Client: The target is endoribonuclease YbeY from Limosilactobacillus fermentum.

Target sequence: MELQLRDHTEGKLQPSQERLAEKALAQAAERLDVPEQAEMSLTFVLNPEIRELNRDYRGIDRATDVISFAIEDDDDLANLPAEIRAELPVELGDLVISIDKVTEQALFLNHSADRELGYLLVHGFLHLNGYDHEEPADEEKMFTLQEEILDGLGLSR

Starting binder: MNRKELKEALKKLYREKGDEFSLPSFMYDEIRAADGEDSTLEAAELLIEYLEMQIAEDDEDDEDFEEIIEAIRELMQ

Here is the predicted structure of the unmutated complex.
């Protein structure tokens, strides 16, 4: 899986947080058997920018911790010959994470910033891959995967 | 209310209002993982404290947050 990482944090993103993001998403992609040609982006932002995105795309004028922009299947792509579709990249979508929220929530919840960031990365990645927790069975499946991935990162509950 | 009913009510509230109020994504996991009445009450109190902190910081429509806080407190009774 190819990751496009963008830093909009004006220098607040630490190199260790960037490395954690790369490691967490690589391990999550491996666990979910995501194709090697798959692509996604991750953008780290501050609260003002994520508030604007949340307002513009979700109609909610509040800062939030993570936004997942999943790619829906395109009917035009589904109509292409299989040989051509096999050559196209698999686009998962985009994650946007506020490092301001990582700091605030880690302090409030009294756990490390790395654990908070790891959680948001894995949680957001599962949403990009079509997982949710709207039904009890879906909830169990999603959180089991999430805990398994976080355990492998050394960021267990 | 018993601890099982409180836990399911908090999870339902989170699913219905979590996005609208931009509730912390990790807090749902704390509610889900809570084991026993004391842990569930601690999760509810933590969520109330978070919402109160957000009211103090953002100067946004406080009536919505206060309504959620009252709903949570009612469930805890």
């Amino acid at each position: 899986m190819e990751l496009q990482l963008r830093d909009h944090t004006e220098g607040k993103l630490q190199p260790s947080q960037e490395r954690l993001a790369e490691k967490a998403l690589a391990q999550a992609a491996e666990r979910l058997d995501v194709p090697e040609q798959a692509e996604m982006s991750l953008t780290f932002v501050l609260n003002p920018e994520i508030r604007e995105l949340n307002r513009d795309y979700r109609g909610i004028d509040r800062a939030t911790d993570v936004i997942s922009f999943a790619i829906e299947d395109d009917d035009d792509l589904a109509n292409l010959p299989a040989e051509i579709r096999a050559e196209l990249p698999v686009e998962l979508g985009d994650l946007v994470i506020s490092i301001d929220k990582v700091t605030e929530q880690a302090l409030f919840l009294n756990h490390s910033a790395d654990r908070e960031l790891g959680y948001l990365l894995v949680h957001g990645f599962l949403h990009l891959n079509g997982y949710d927790h709207e039904e009890p069975a879906d909830e169990e499946k999603m959180f089991t995967l999430q805990e398994e991935i976080l355990d492998g990162l050394g960021l267990s509950r | 209310m018993n601890r099982k009913e409180l836990k399911e009510a908090l999870k339902k509230l989170y699913r219905e209002k979590g996005d609208e109020f931009s509730l912390p994504s990790f807090m749902y996991d704390e509610i889900r993982a809570a084991d026993g009445e004391d842990s569930t009450l601690e999760a509810a109190e933590l969520l109330i404290e978070y919402l109160e902190m957000q009211i103090a910081e953002d100067d946004e429509d406080d009536e919505d947050f206060e309504e959620i806080i009252e709903a949570i407190r009612e469930l805890m009774q």

Consultant: All structures and binding outcomes here are computed predictions, not measurements.

Client: What does E20->I + M27->Q do to the binder?

Consultant: Predicted binding is reduced. Binder position 20, in helix 1, hydrogen-bonds to target R62 through its backbone, so isoleucine keeps that bond. In helix 2, M27 has no stable contact and Q27 only grazes target L109. Elsewhere, binder Y50 gains a hydrogen bond to target Q105, while binder Y28 leaves target H133. These mixed shifts don't clearly explain the drop.

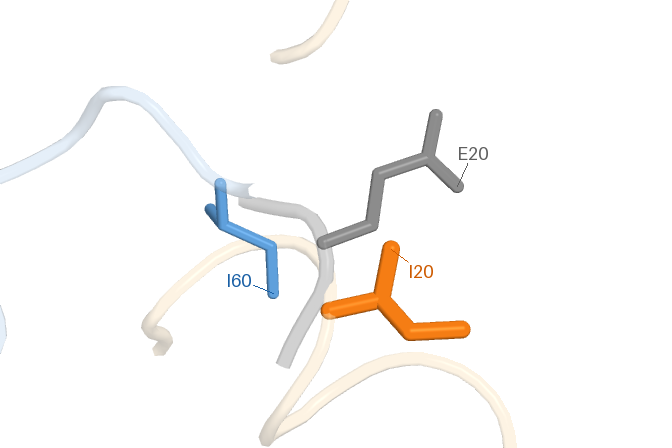
E20->I is shown near target I60, with the old side chain gray, the new one orange and target residues blue. Only one of the repeated predictions is pictured each time, with dashes for its possible hydrogen bonds; the discussion ignores those that don't recur across predictions.

Client: How about P24->I + E30->G?

Consultant: This design ranks lower. The binder's loop residue P24 rests against target Q105, whereas I24 meets target Y119, L120 and H123 in a shifted pose. G30 gives up the salt bridge to target R157, and binder K11 and D19 lose theirs too. The new hydrophobic packing apparently doesn't make up for the disruption.

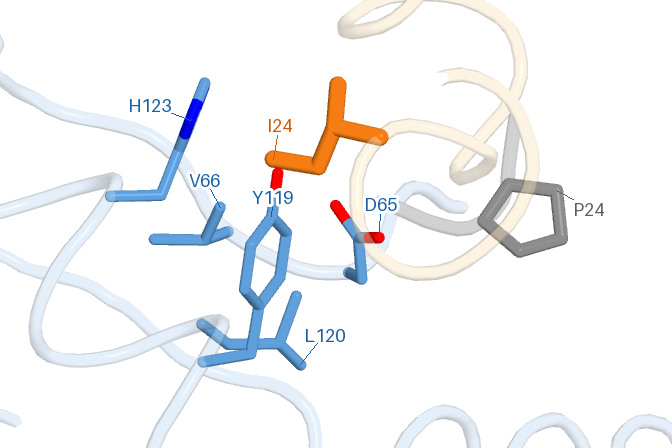
P24->I is shown near target Y119, L120 and H123, with the old binder laid onto the new pose.

Client: And D19->G + E60->D?

Consultant: Predicted binding is essentially unchanged. Glycine removes binder D19's salt bridge to target R58, and the shorter acid at binder position 60 no longer pairs with target R51 and R62. Those bridges seem dispensable, as charge pairs exposed to water often are.

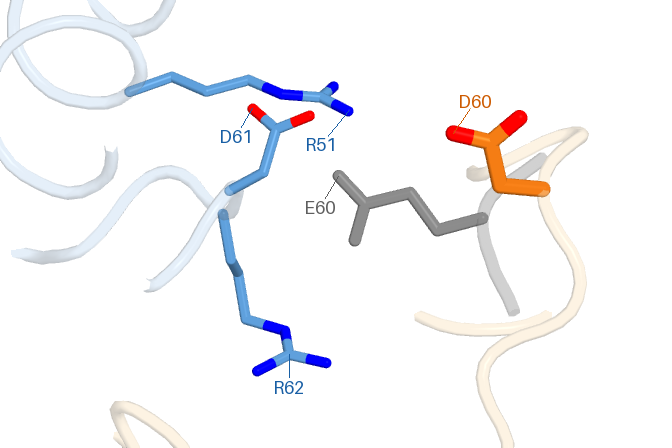
E60->D is shown with target R51, D61 and R62.

Client: What happens with S22->N + P24->H?

Consultant: The modelled interaction gets weaker. In the binder's loop, N22 keeps serine's hydrogen bond to target N54 and adds one to the backbone of target A63, while H24 hydrogen-bonds to target Q105. Next door, however, binder S25 loses its backbone bond to target D65. Larger loop residues may unsettle the start of helix 2.

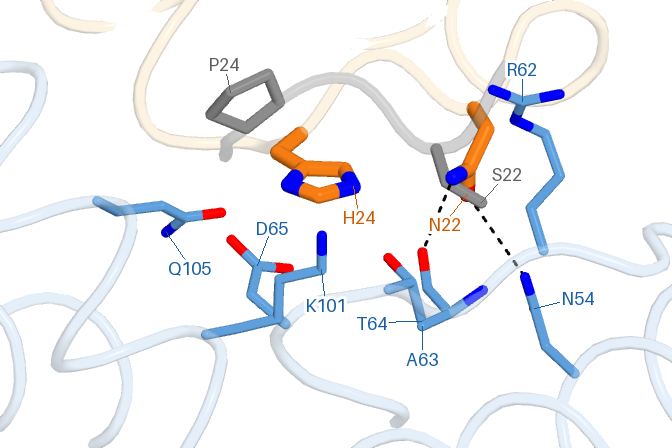
S22->N + P24->H is shown with target N54, A63, D65 and Q105.

Client: What about S25->Y + E60->Y?

Consultant: It ranks level with the parent, which is still the starting binder. Y25 keeps the backbone bonds to target D65 and Y119, but trades serine's side-chain bond to D65 for packing against target V66, Y119, L120 and H123. Binder Y60 lies against target R62 in place of making salt bridges. A ring evidently fits at position 25, though gains and losses may cancel.

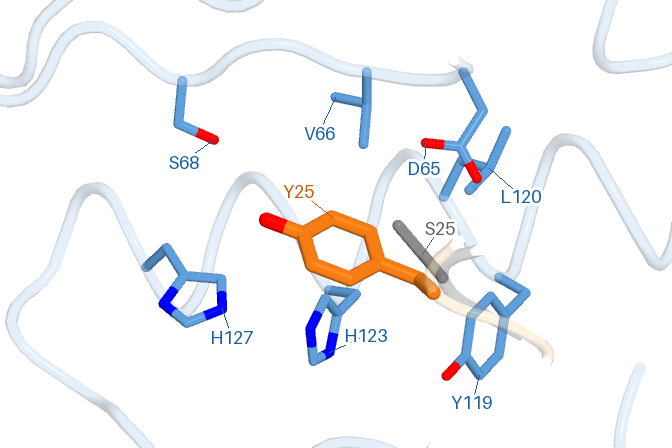
S25->Y is shown among target D65, V66, Y119, L120 and H123.

Client: How does E30->Q + Q54->D fare?

Consultant: The modelled interaction stays about as strong. Binder Q30 loses the salt bridge to target R157 and leans on target L109. In helix 3, binder D54 turns a hydrogen bond with target K101 into a salt bridge. Either the exchanges balance or neither matters much.

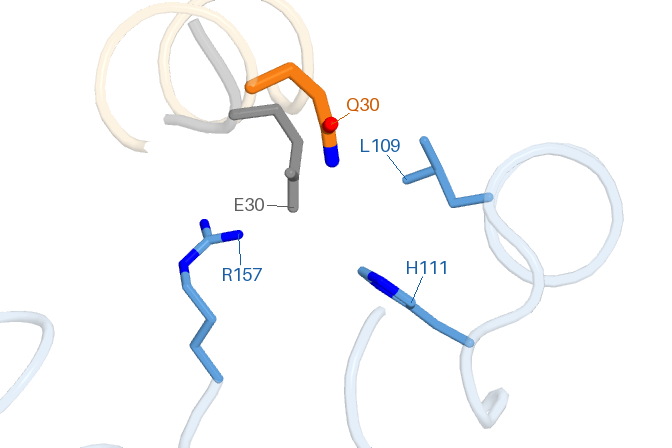
E30->Q is shown with target L109, H111 and R157.

Client: And Y50->M + F65->M?

Consultant: That is a poorer predicted binder. M50, in helix 3, still contacts target F108 but has no hydroxyl to bond with target K101. In helix 4, binder F65 lies against target R62, which M65 only brushes. Aromatic rings suit arginine's flat, charged end, but either change could be responsible.

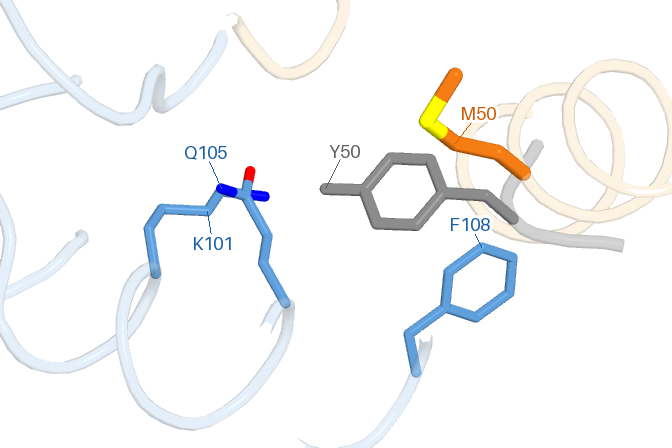
Y50->M is shown with target K101, Q105 and F108.

Client: What comes of D19->E + L23->Q?

Consultant: Predicted binding is reduced. Binder E19 loses the bridge to target R58, but that loss is tolerated in the G19 design. Binder L23 has no lasting target contact, and Q23 hardly reaches target T64. Leucine may support the loop from within, though the contacts don't establish that.

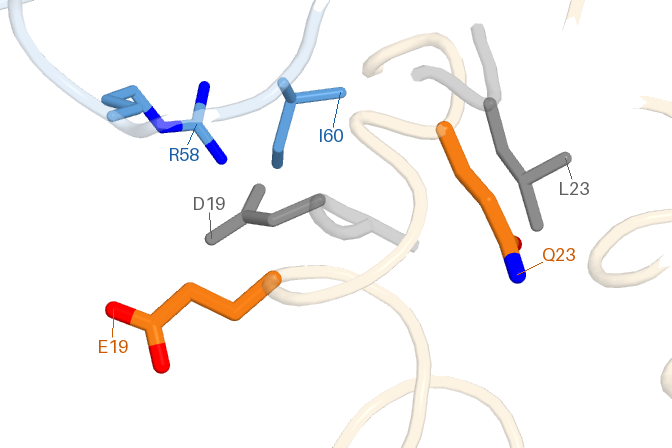
D19->E + L23->Q is shown near target R58 and I60.

Client: How about S22->G + M53->E?

Consultant: The ranking holds about steady. G22 gives up serine's hydrogen bond to target N54 and its close fit against target R62 and T64, so these seem nonessential. Binder E53 still touches target F108, as methionine does. New salt bridges, from binder R32 to target E140 and binder D62 to target R62, may offer some compensation.

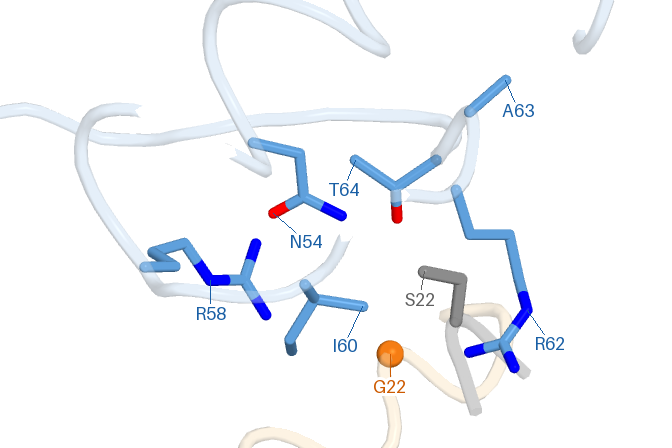
S22->G is shown with target N54, R62 and T64.

Client: What does F21->E + P24->Y do?

Consultant: It ranks far lower. In the parent, binder F21 skims target R62 and binder P24 sits against target Q105. The variant has no reliable docking arrangement, so its contacts can't be read. A charge replacing a hydrophobic ring, or a bulky residue replacing rigid proline, could disturb the loop's shape.

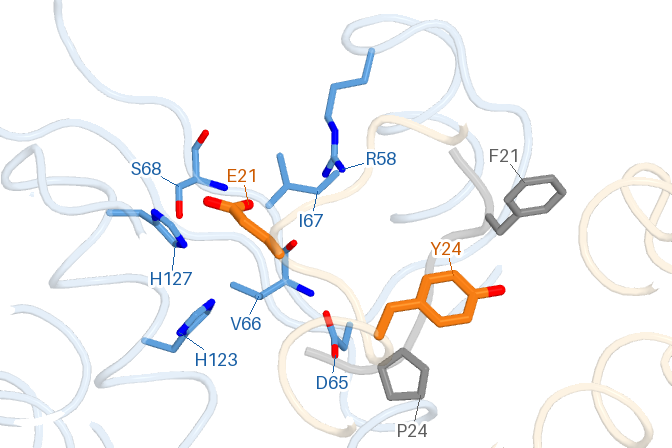
F21->E + P24->Y is laid onto the parent's pose near target R58, D65, V66 and H123.

Client: And E20->W + P24->S?

Consultant: The modelled interaction gets much weaker. Binder W20 loses the backbone hydrogen bond to target R62, and S24 makes only glancing contact with target D65 and Q105. Every design replacing P24 so far ranks lower, suggesting that proline holds the loop in a useful shape, although each carries a second change.

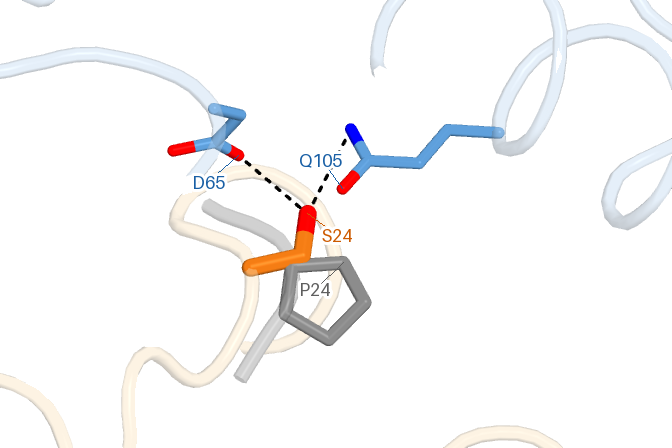
P24->S is shown with target D65 and Q105.

Client: What about S22->P + E49->D?

Consultant: This is a poorer predicted binder. P22 rests on target I60 in place of serine's contacts with target N54, R62 and T64, while binder D49 keeps glutamate's contact with target F108. Since the G22 design tolerates similar losses, proline's backbone restriction is a plausible cause, though D49 may contribute.

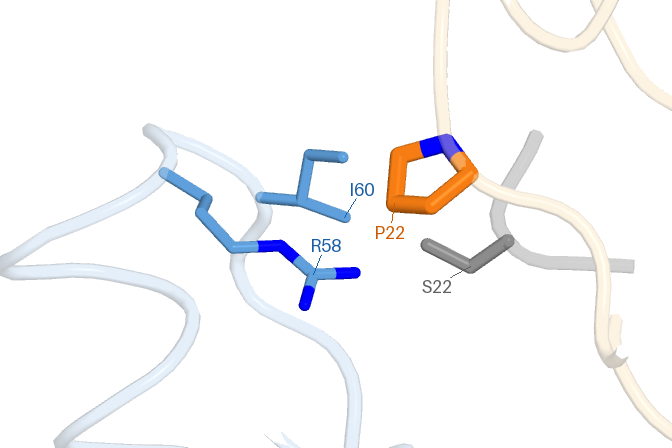
S22->P is shown near target R58 and I60, with the old binder laid onto the new pose.

Client: How does S25->T + F26->M fare?

Consultant: Predicted binding is improved, and this design becomes the parent. At the start of helix 2, T25 keeps both backbone and side-chain hydrogen bonds to target D65 and, with its extra methyl group, packs against target L120 and H123. Flexible M26 retains phenylalanine's contacts with target L109 and Y119 and also reaches target H111 and R115. Binder D29 gains a hydrogen bond to target Y119, and binder E30 a salt bridge to target R115, though binder R32 loses its bridge to target E147. Broader packing with the D65 bonds intact probably helps, but neither change can be credited alone.

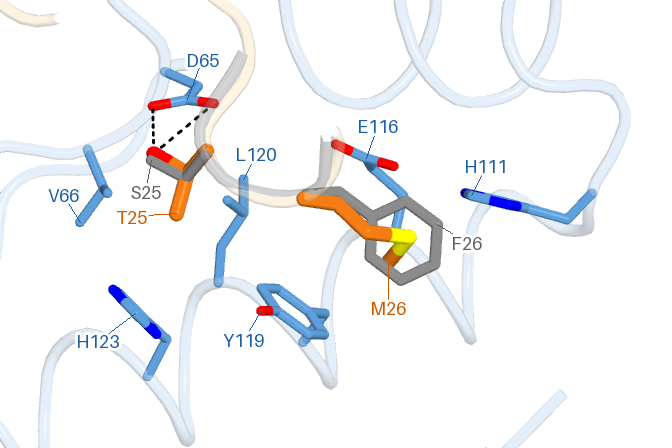
S25->T + F26->M is shown with target D65, H111, Y119, L120 and H123.

Client: What happens with Y28->R + M53->E?

Consultant: It ranks lower than the new parent. Binder Y28, in helix 2, fits against target H133, E139 and F143 and hydrogen-bonds to E139. Arginine keeps only the H133 contact, despite the acid nearby. Binder E53 loses touch with target F108, and binder K11 loses its bridge to target E139. E53 is tolerated in an earlier design, so the missing ring is the likelier cause.

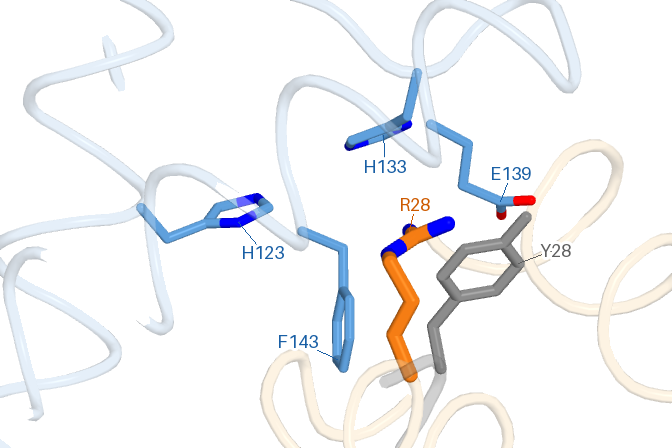
Y28->R is shown with target H133, E139 and F143.

Client: And S22->H + Q54->L?

Consultant: Predicted binding is sharply reduced. H22 keeps the hydrogen bond to target N54 and adds contact with target I60, but lacks the bond that serine makes in this parent to the backbone of target A63. At binder position 54, neither glutamine nor leucine holds a target contact. Histidine may crowd the loop, but the contacts don't explain so large a drop.

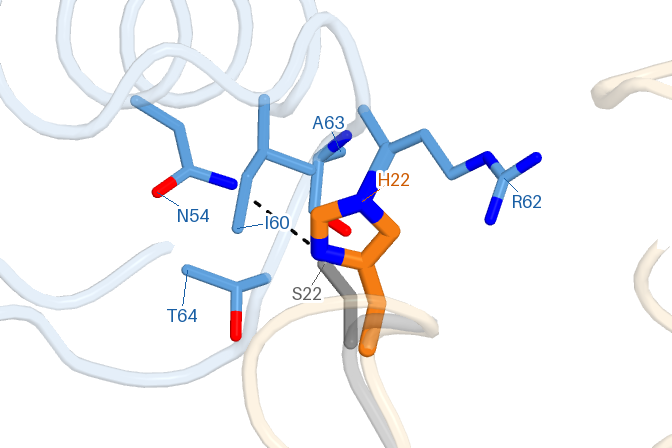
S22->H is shown with target N54, I60, R62, A63 and T64.

Client: What about F21->V + Q54->R?

Consultant: The modelled interaction gets stronger, so both changes carry forward into a new parent. Binder V21, like phenylalanine, only grazes target R62. Binder R54 comes near target R62 and K101, like charges that would ordinarily repel it. Elsewhere, binder R32 pairs with target E147 and binder E60 with target R51, while binder S22 loses its bond to target N54 and binder E30 its bridge to target R115. The benefit may be indirect, since contacts at the changed positions don't account for it.

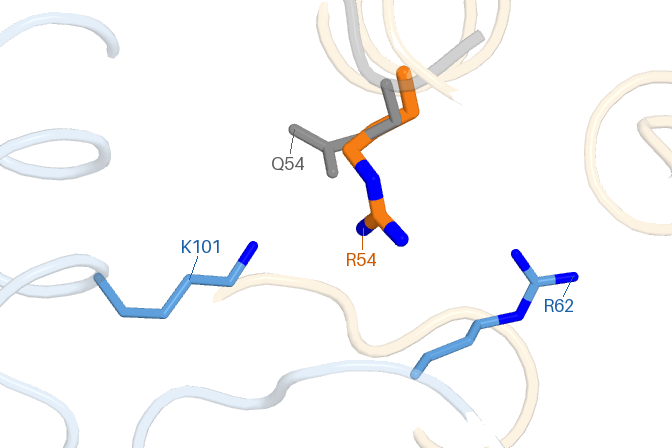
Q54->R is shown with target R62 and K101.

Client: What does Y28->R + D29->E do?

Consultant: It makes a far poorer predicted binder. R28 hydrogen-bonds to target H133 but again loses target E139 and F143. Binder E29 still lies against target Y119 and F143, yet lacks aspartate's hydrogen bond to Y119 and salt bridge to target R157. Both R28 designs rank lower, and the larger drop here suggests that the acid's length at position 29 also matters.

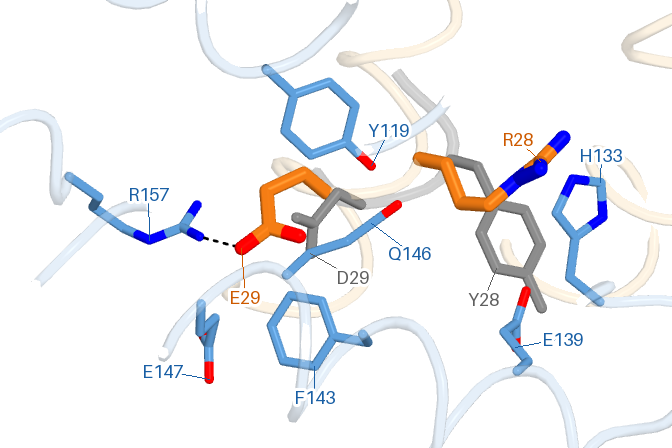
Y28->R + D29->E is shown with target Y119, H133, E139, F143 and R157.

Client: And R32->Y + E49->K?

Consultant: Predicted binding is about the same, so the parent stays. Binder Y32 preserves the packing against target E139 and F143 without the bridge to target E147, and binder D29 loses its bond to target Y119. Binder K49 contacts target F108 despite the reversed charge. Packing may count for more than charge at both changed positions.

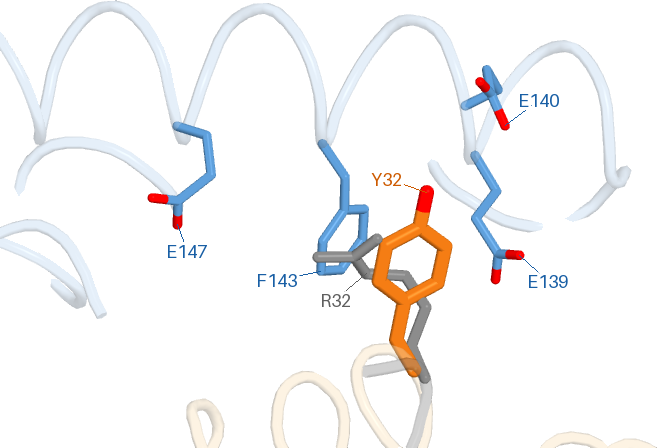
R32->Y is shown with target E139, F143 and E147.

Client: Which design is best overall?

Consultant: The one carrying F21->V + S25->T + F26->M + Q54->R. It ranks far higher than the start, and its interface is predicted with confidence.

Final sequence: MNRKELKEALKKLYREKGDEVSLPTMMYDEIRAADGEDSTLEAAELLIEYLEMRIAEDDEDDEDFEEIIEAIRELMQ

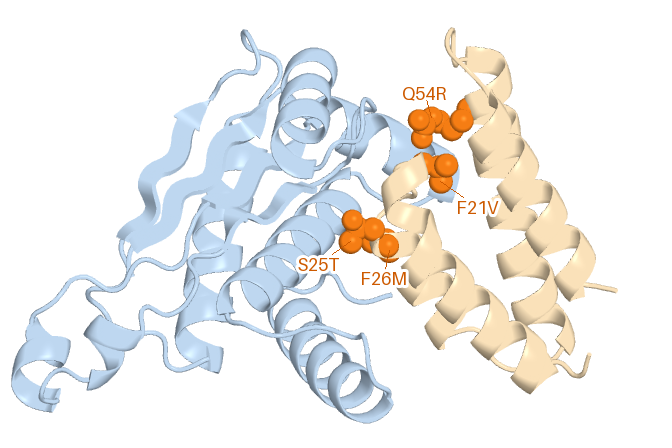
The whole final complex is shown with the target pale blue, the binder pale orange and side chains that differ from the start as orange spheres.

Client: What does this target want from a binder?

Consultant: The changes come in pairs, so preferences at single positions are inferences. The predictions favor an interface centered on binder helix 2. Position 25 suits threonine, which bonds to target D65 while packing against target Y119, L120 and H123. Position 26 suits a flexible hydrophobic chain reaching target L109, H111 and Y119. Tyrosine is favored at 28, against target H133, E139 and F143, and a short acid at 29, facing target R157.

In the preceding loop, the predictions favor proline at 24 and a small residue at 22. Binder L46, E49, Y50 and M53 gather around target F108, and binder F65 lies against target R62, with the rings at 50 and 65 worth keeping. Binder V21 and R54 are favored together, for unclear reasons.

Several salt bridges, including those from binder positions 19, 32 and 60, appear negotiable. The predictions argue against replacing P24, putting bulk or proline at 22, and trading Y28 for arginine. They also disfavor extra contacts that come at the cost of the binder's hydrogen bonds to target D65.